# Mutating a minibinder against a MarR family regulator

The target is a MarR family transcriptional regulator from Oscillospiraceae.

Target sequence: MERDAPSRADWSRDDTVSRISRTRAAANAFLQARLARLGLGGLATSHGEILTALLARGEMQMGQLAGCIGRDPSTATALVKKLAALGYLQTRPAPHSRRAVLVSLTPQGRALEEAFSSISQQLQESYRAGIDEGELAVFRRVLSQIEENLRRATEEE

Starting binder: SFDEFLAARGASPSARRFFRRVERSIEEDSESLSEEELREIRRRLIRFLLLFGLMFFDEAEEEARQ

Every structure and effect described here is a computer prediction, not a measurement.

1. Does L51E favour binding or disfavour it? L51, on the binder's third helix, only grazes target S117 and S120. Prediction: it favours binding strongly. E51 hydrogen-bonds to S117 and makes a backbone hydrogen bond with S120, while binder F52 gains contact with S117. A carboxylate probably suits this polar patch better than leucine does. This design becomes the parent, the best so far, on which new rounds build and against which they are compared.

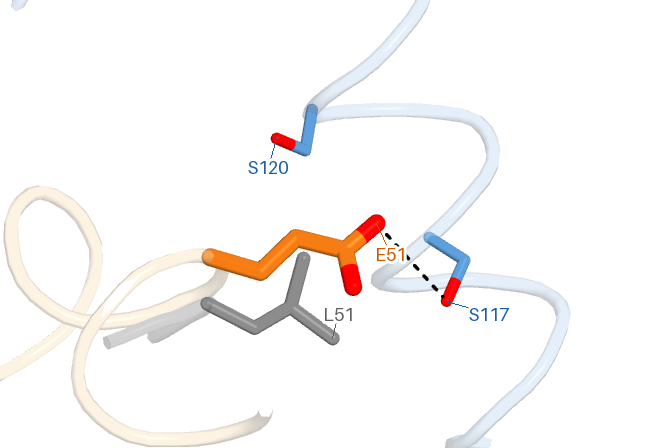
L51E beside target S117 and S120, with the old side chain in gray, the new one in orange and target residues in blue. In every panel, a dashed line is a polar contact in that particular model; the text counts only contacts that most of the models share.

2. How is binding affected by I26R with R44Q? I26, on the second helix, brushes target R57. R44, on the third, hydrogen-bonds to the target's L55 backbone, packs against A56 and forms a salt bridge with E113. Prediction: very negatively, with no reliable pose. Glutamine cannot form that salt bridge, and R26 might repel target R57, but either mutation could be responsible.

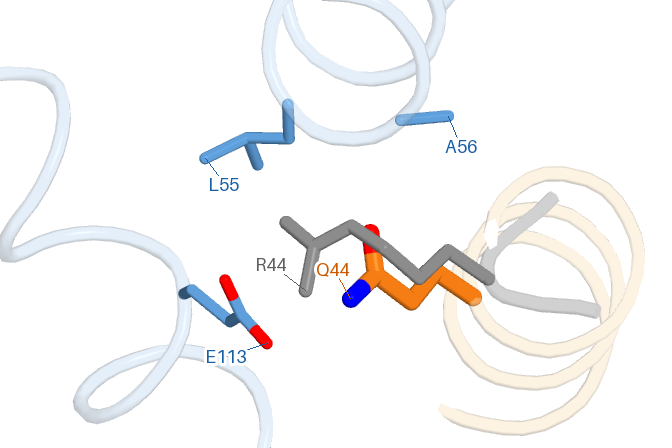
R44Q overlaid on the parent's pose, near target L55, A56 and E113.

3. What is the expected binding outcome of E51S, F52S and D58H? E51 holds the two target serines, and F52 lies against F116 and S117. D58, in a binder loop, pairs with target R24 and hydrogen-bonds to N28. Prediction: probably much weaker binding. The binder cannot be placed with confidence, perhaps because reach, aromatic surface and negative charge all go at once.

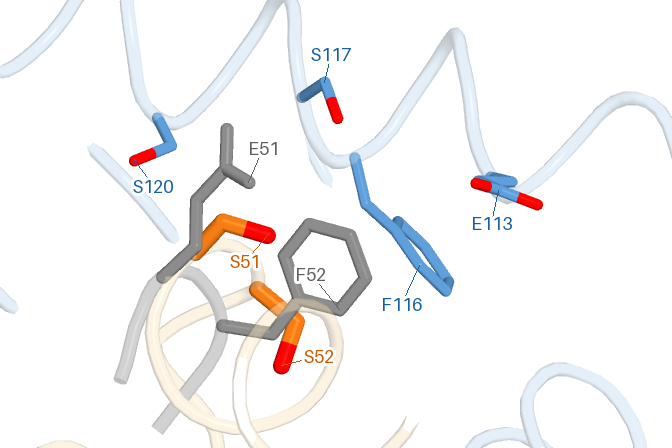
F52S and E51S overlaid on the parent's pose, near target E113, F116, S117 and S120.

4. Does R21M help binding or hinder it? R21, on the second helix, forms a salt bridge with target E49, hydrogen-bonds to the C68 backbone and lies along C68, I69 and G70. Prediction: it hinders binding greatly, and the pose becomes uncertain. Methionine is long but has neither a charge nor a side-chain hydrogen-bond donor, so arginine's polar tip seems important.

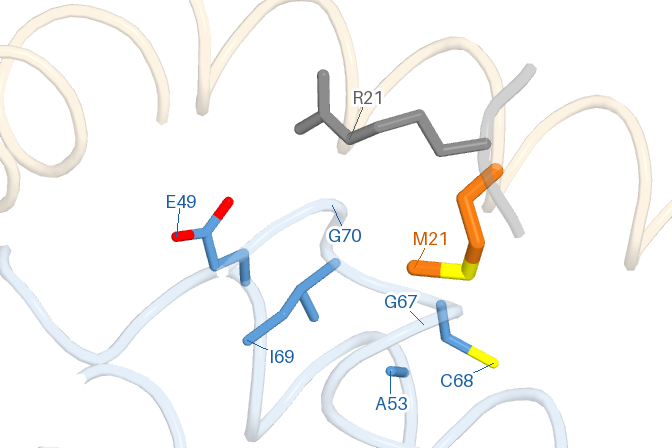
R21M with target E49, A53 and G67 to G70.

5. How does binding respond to L54N? L54, on the third helix, rests against target L31. Prediction: it hardly changes, and the parent stays. N54 still meets L31, suggesting that leucine is not essential here. Binder R44 shifts its hydrogen bond from the target's L55 backbone to that of A56 and loses its salt bridge, while binder E51 loses its hydrogen bond to S117, all at no evident cost.

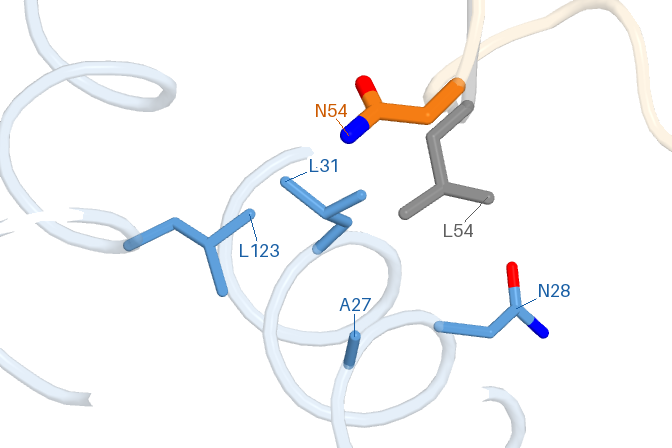
L54N with target A27, N28, L31 and L123.

6. What should we expect from F18E, I41V and M55V? F18, on the second helix, covers target E49, T52, A53 and C68. On the third, I41 touches target A56 and R57, and M55 nestles among L31, L35, F116, I119 and S120. Prediction: probably a large loss of binding, with no dependable pose. E18 would put like charge beside target E49, and both valines remove nonpolar bulk, though we cannot apportion the effect.

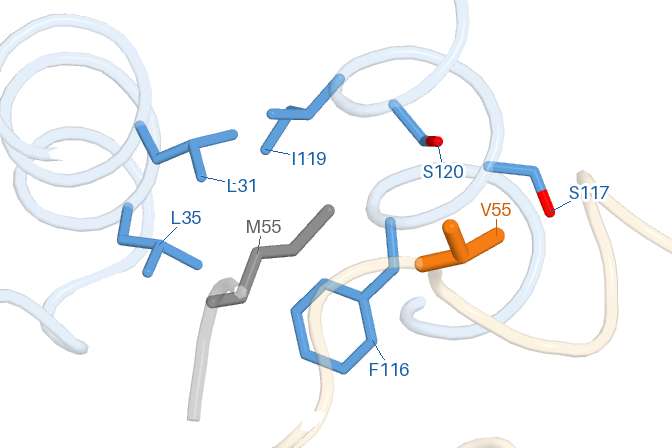
M55V overlaid on the parent's pose, near target L31, L35, F116, S117, I119 and S120.

7. Do R21K, I41V and A60N favour binding or disfavour it? R21 bridges target E49 and C68, I41 meets A56 and R57, and A60, on the fourth helix, skims target R24. Prediction: they disfavour it. K21 retains only packing against C68, V41 only R57, and N60 has no lasting contact. Binder E51 also packs less against S117. Lysine may be unable to span both of arginine's polar partners, but its effect is not isolated.

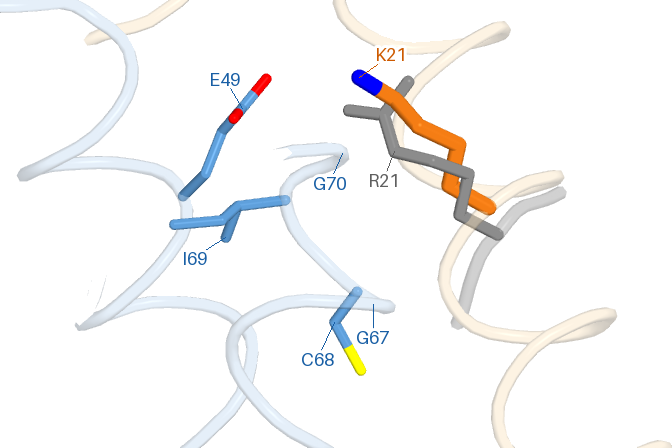
R21K with target E49 and G67 to G70.

8. How is binding affected by E51D? E51 hydrogen-bonds with target S117 and S120. Prediction: negatively. D51 makes only a glancing contact with S120. The charge is the same but the side chain is one carbon shorter, so reach probably matters.

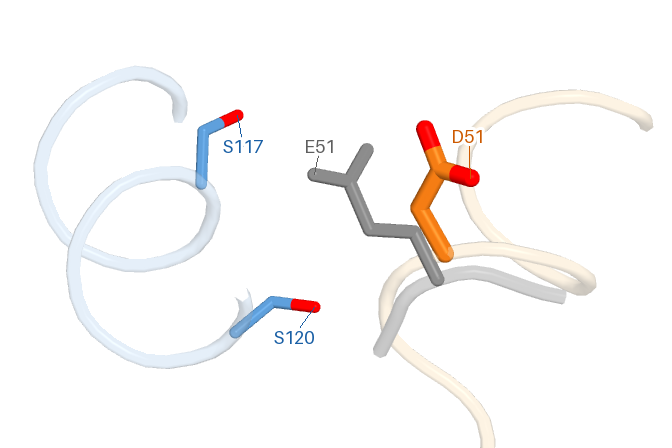
E51D beside target S117 and S120.

9. What is the expected outcome of D58L? D58 has a salt bridge to target R24 and a hydrogen bond to N28. Prediction: probably diminished binding. L58 keeps a backbone hydrogen bond with R24 and leans on N28, while binder F52 loses contact with S117. Nonpolar packing seems a poor substitute for the charge pair.

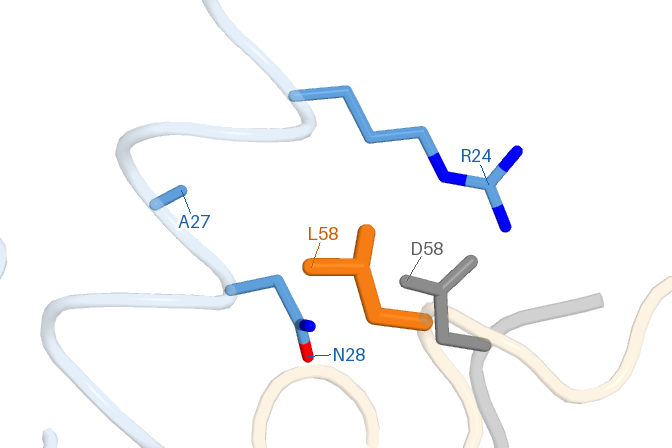
D58L with target R24, A27 and N28.

10. Do F18R, R44S and R47H help or hinder? F18 sits over target T52 and its neighbours. R44 and R47, both on the third helix, pair with target E113, and R47 also hydrogen-bonds to S117. Prediction: they hinder binding severely, leaving no trustworthy pose. Losing the aromatic ring, the arginines facing E113, or both could account for this.

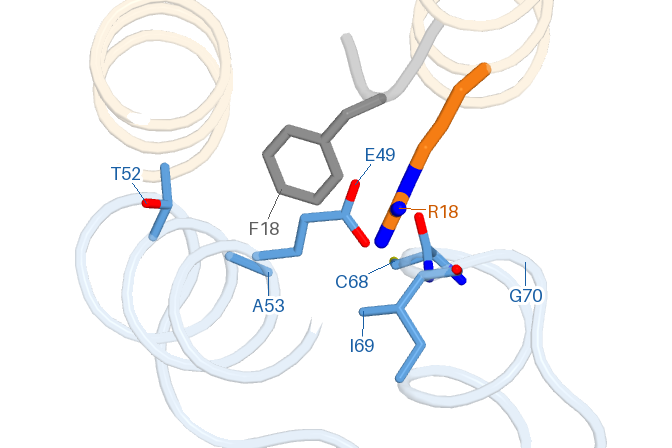
F18R overlaid on the parent's pose, near target E49, T52, A53 and C68 to G70.

11. How does binding respond to I26L with E61D? I26 is only just in contact with target R57, as is E61, on the fourth helix, with target Q32. Prediction: positively, and this becomes the parent. L26 packs against R57, while D61 has no consistent target contact. Leucine's shape may fit the nonpolar stem of that arginine better, though neither mutation is tested alone.

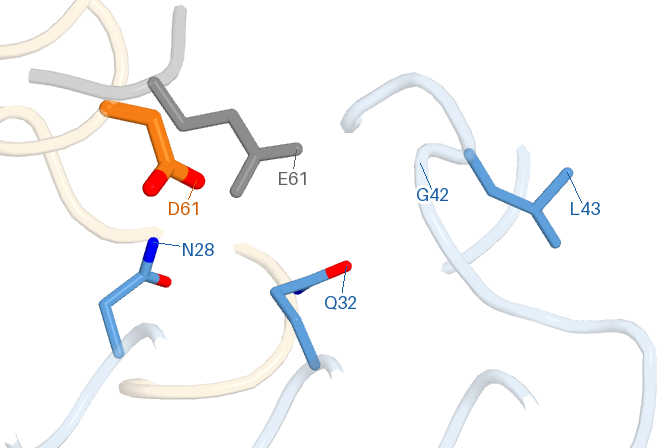
E61D with target N28, Q32, G42 and L43.

12. What should we expect from S25V with F48L? S25, on the second helix, hydrogen-bonds to target R57. F48, on the third, lies against target T52, L55, A56 and E113. Prediction: probably far weaker binding, with an unresolved pose. A hydroxyl and an aromatic ring disappear together, and this round cannot tell us which matters.

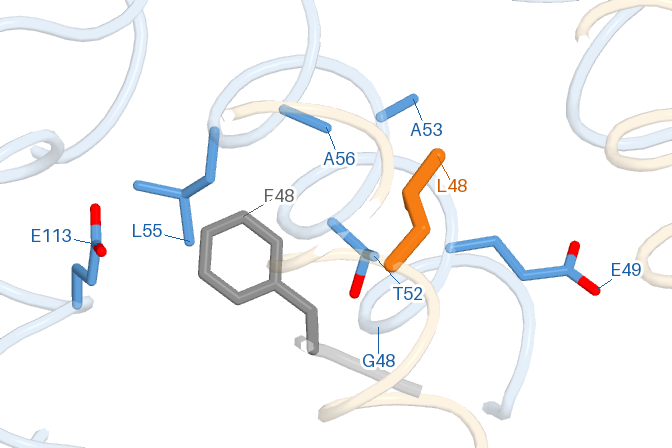
F48L overlaid on the parent's pose, near target G48, E49, T52, A53, L55, A56 and E113.

13. Do F18Y, D29S and L45V favour binding or disfavour it? F18 covers target E49, T52, A53 and C68. D29, in a loop, pairs with target R57 and hydrogen-bonds to Q64, and L45, on the third helix, touches target A56. Prediction: they strongly disfavour it, and no convincing pose emerges. The added hydroxyl might crowd its site, but the lost charge or smaller valine could equally be the cause.

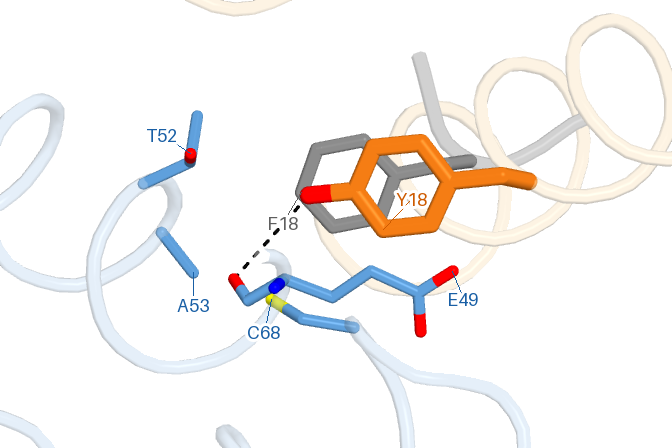
F18Y with target E49, T52, A53 and C68.

14. How is binding affected by F48L alone? F48 packs against target T52, L55, A56 and E113. Prediction: it isn't, really, so the parent stays. L48 reaches the same residues, although binder F56 loses a backbone hydrogen bond with target T45. The ring seems dispensable, which points to S25V, alone or in combination with F48L, as the trouble in round 12.

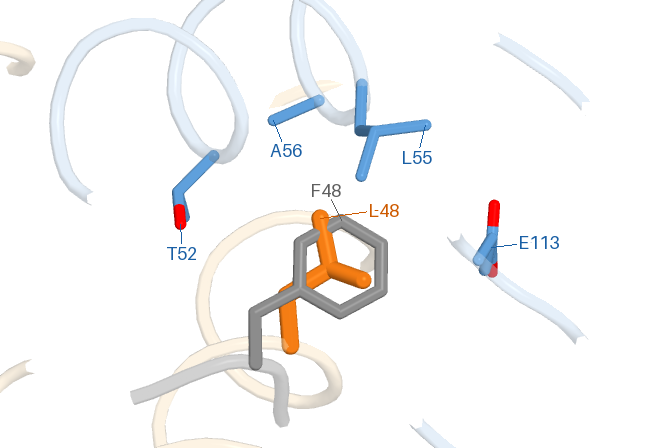
F48L with target T52, L55, A56 and E113.

15. What is the expected outcome of R44A? R44 touches the target's L55 backbone, A56 and E113. Prediction: probably greatly diminished binding, without a credible pose. Alanine gives up length, charge and hydrogen bonding. Since the salt bridge vanishes harmlessly in round 5, the hold on the target backbone may be the more important loss.

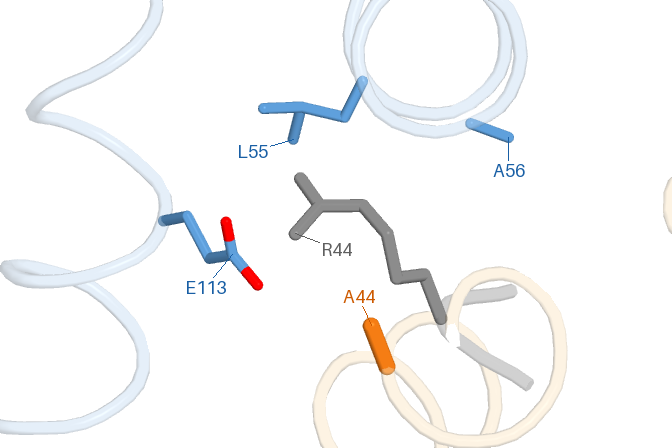
R44A with target L55, A56 and E113.

16. Do S25V, F48Y and M55L help or hinder? S25 hydrogen-bonds to target R57, F48 lies between T52 and E113, and M55 occupies the largely nonpolar patch around target L31 and F116. Prediction: they help binding, giving a new parent. V25 packs against target Q64, G67 and C68, and Y48 keeps the ring's contacts while adding a hydrogen bond to E113. Binder L55 retains its patch except for L35. Elsewhere, binder L33 meets target R57 and binder R21 leaves G70. The new packing and hydrogen bond may both contribute, but the contacts do not explain why S25V fares so differently in round 12.

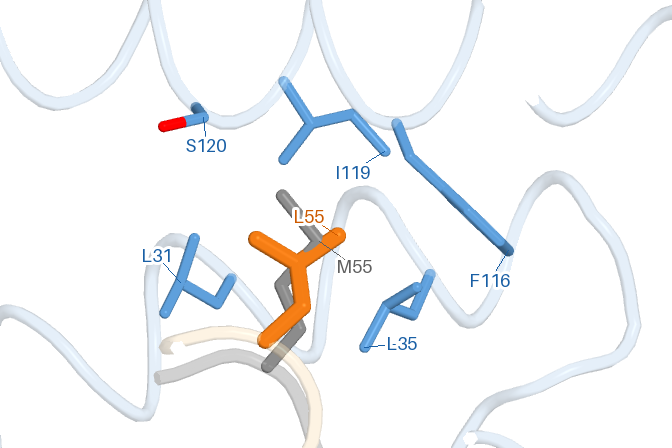
M55L with target L31, L35, F116, I119 and S120.

17. How does binding respond to F18L, Y48F and D61E? F18 covers the patch around target T52 and C68, Y48 packs nearby and hydrogen-bonds to target E113, and D61 has no regular partner. Prediction: very negatively, with no reliable pose. F48 and E61 both appear in earlier parents, so suspicion falls on F18L, although V25 may also depend on having Y48.

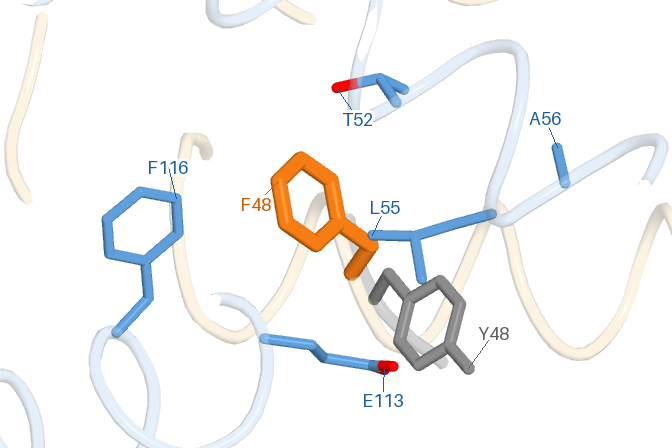
Y48F with target T52, L55, A56, E113 and F116.

18. What should we expect from V25K, L26M and L54Q? V25 lies against target Q64, G67 and C68, L26 against R57, and L54 against L31 and L123. Prediction: probably much weaker binding, and the pose is in doubt. Lysine may be too long for valine's site or be repelled by target R57, but the other mutations could contribute.

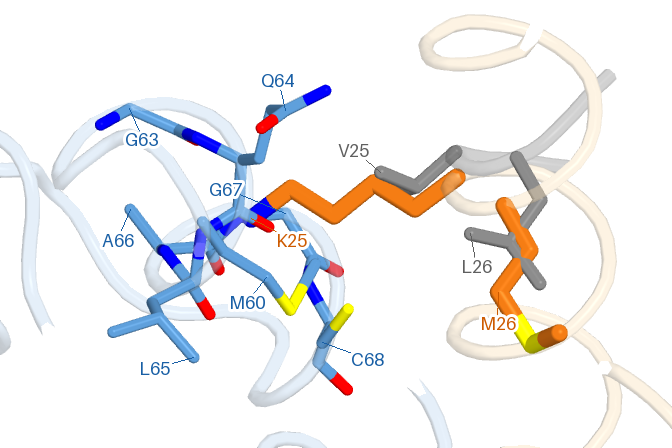
V25K and L26M overlaid on the parent's pose, near target M60 and G63 to C68.

The best design is the one from round 16, carrying S25V, I26L, F48Y, L51E, M55L and E61D. It has a confidently modelled interface and is predicted to bind far better than the starting binder.

Final binder: SFDEFLAARGASPSARRFFRRVERVLEEDSESLSEEELREIRRRLIRYLLEFGLLFFDEADEEARQ

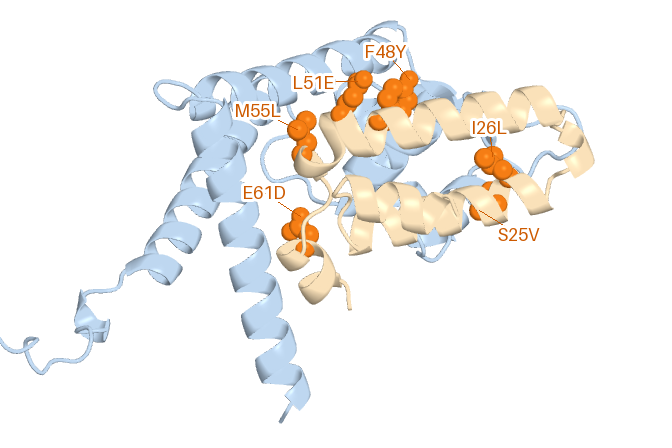
The whole final complex, with the target in pale blue, the binder in pale orange and side chains that differ from the start as orange spheres.

What does this target want from a binder? The clearest predictions favour arginine at binder position 21 for target E49 and the C68 backbone, and arginine at 44 for the backbone around A56. They also favour glutamate at 51, long enough to reach target S117 and S120, and aspartate at 58 for target R24. Avoid stripping these side chains of their polar ends or shortening E51.

Around these anchors, the predictions favour nonpolar packing: binder F18 over target T52 and C68, I41 and L45 against A56, and F52, L55 and F56 around F116. F18 is safest kept, though it is only ever changed alongside other residues, as is R47, a partner of target E113. Position 48 accepts leucine or phenylalanine beside S25, while tyrosine adds a hydrogen bond to E113. V25, Y48 and L55 are favoured as a set, as are L26 and D61, and V25 with L48 is a pairing to avoid. Position 54 appears to tolerate asparagine as well as leucine.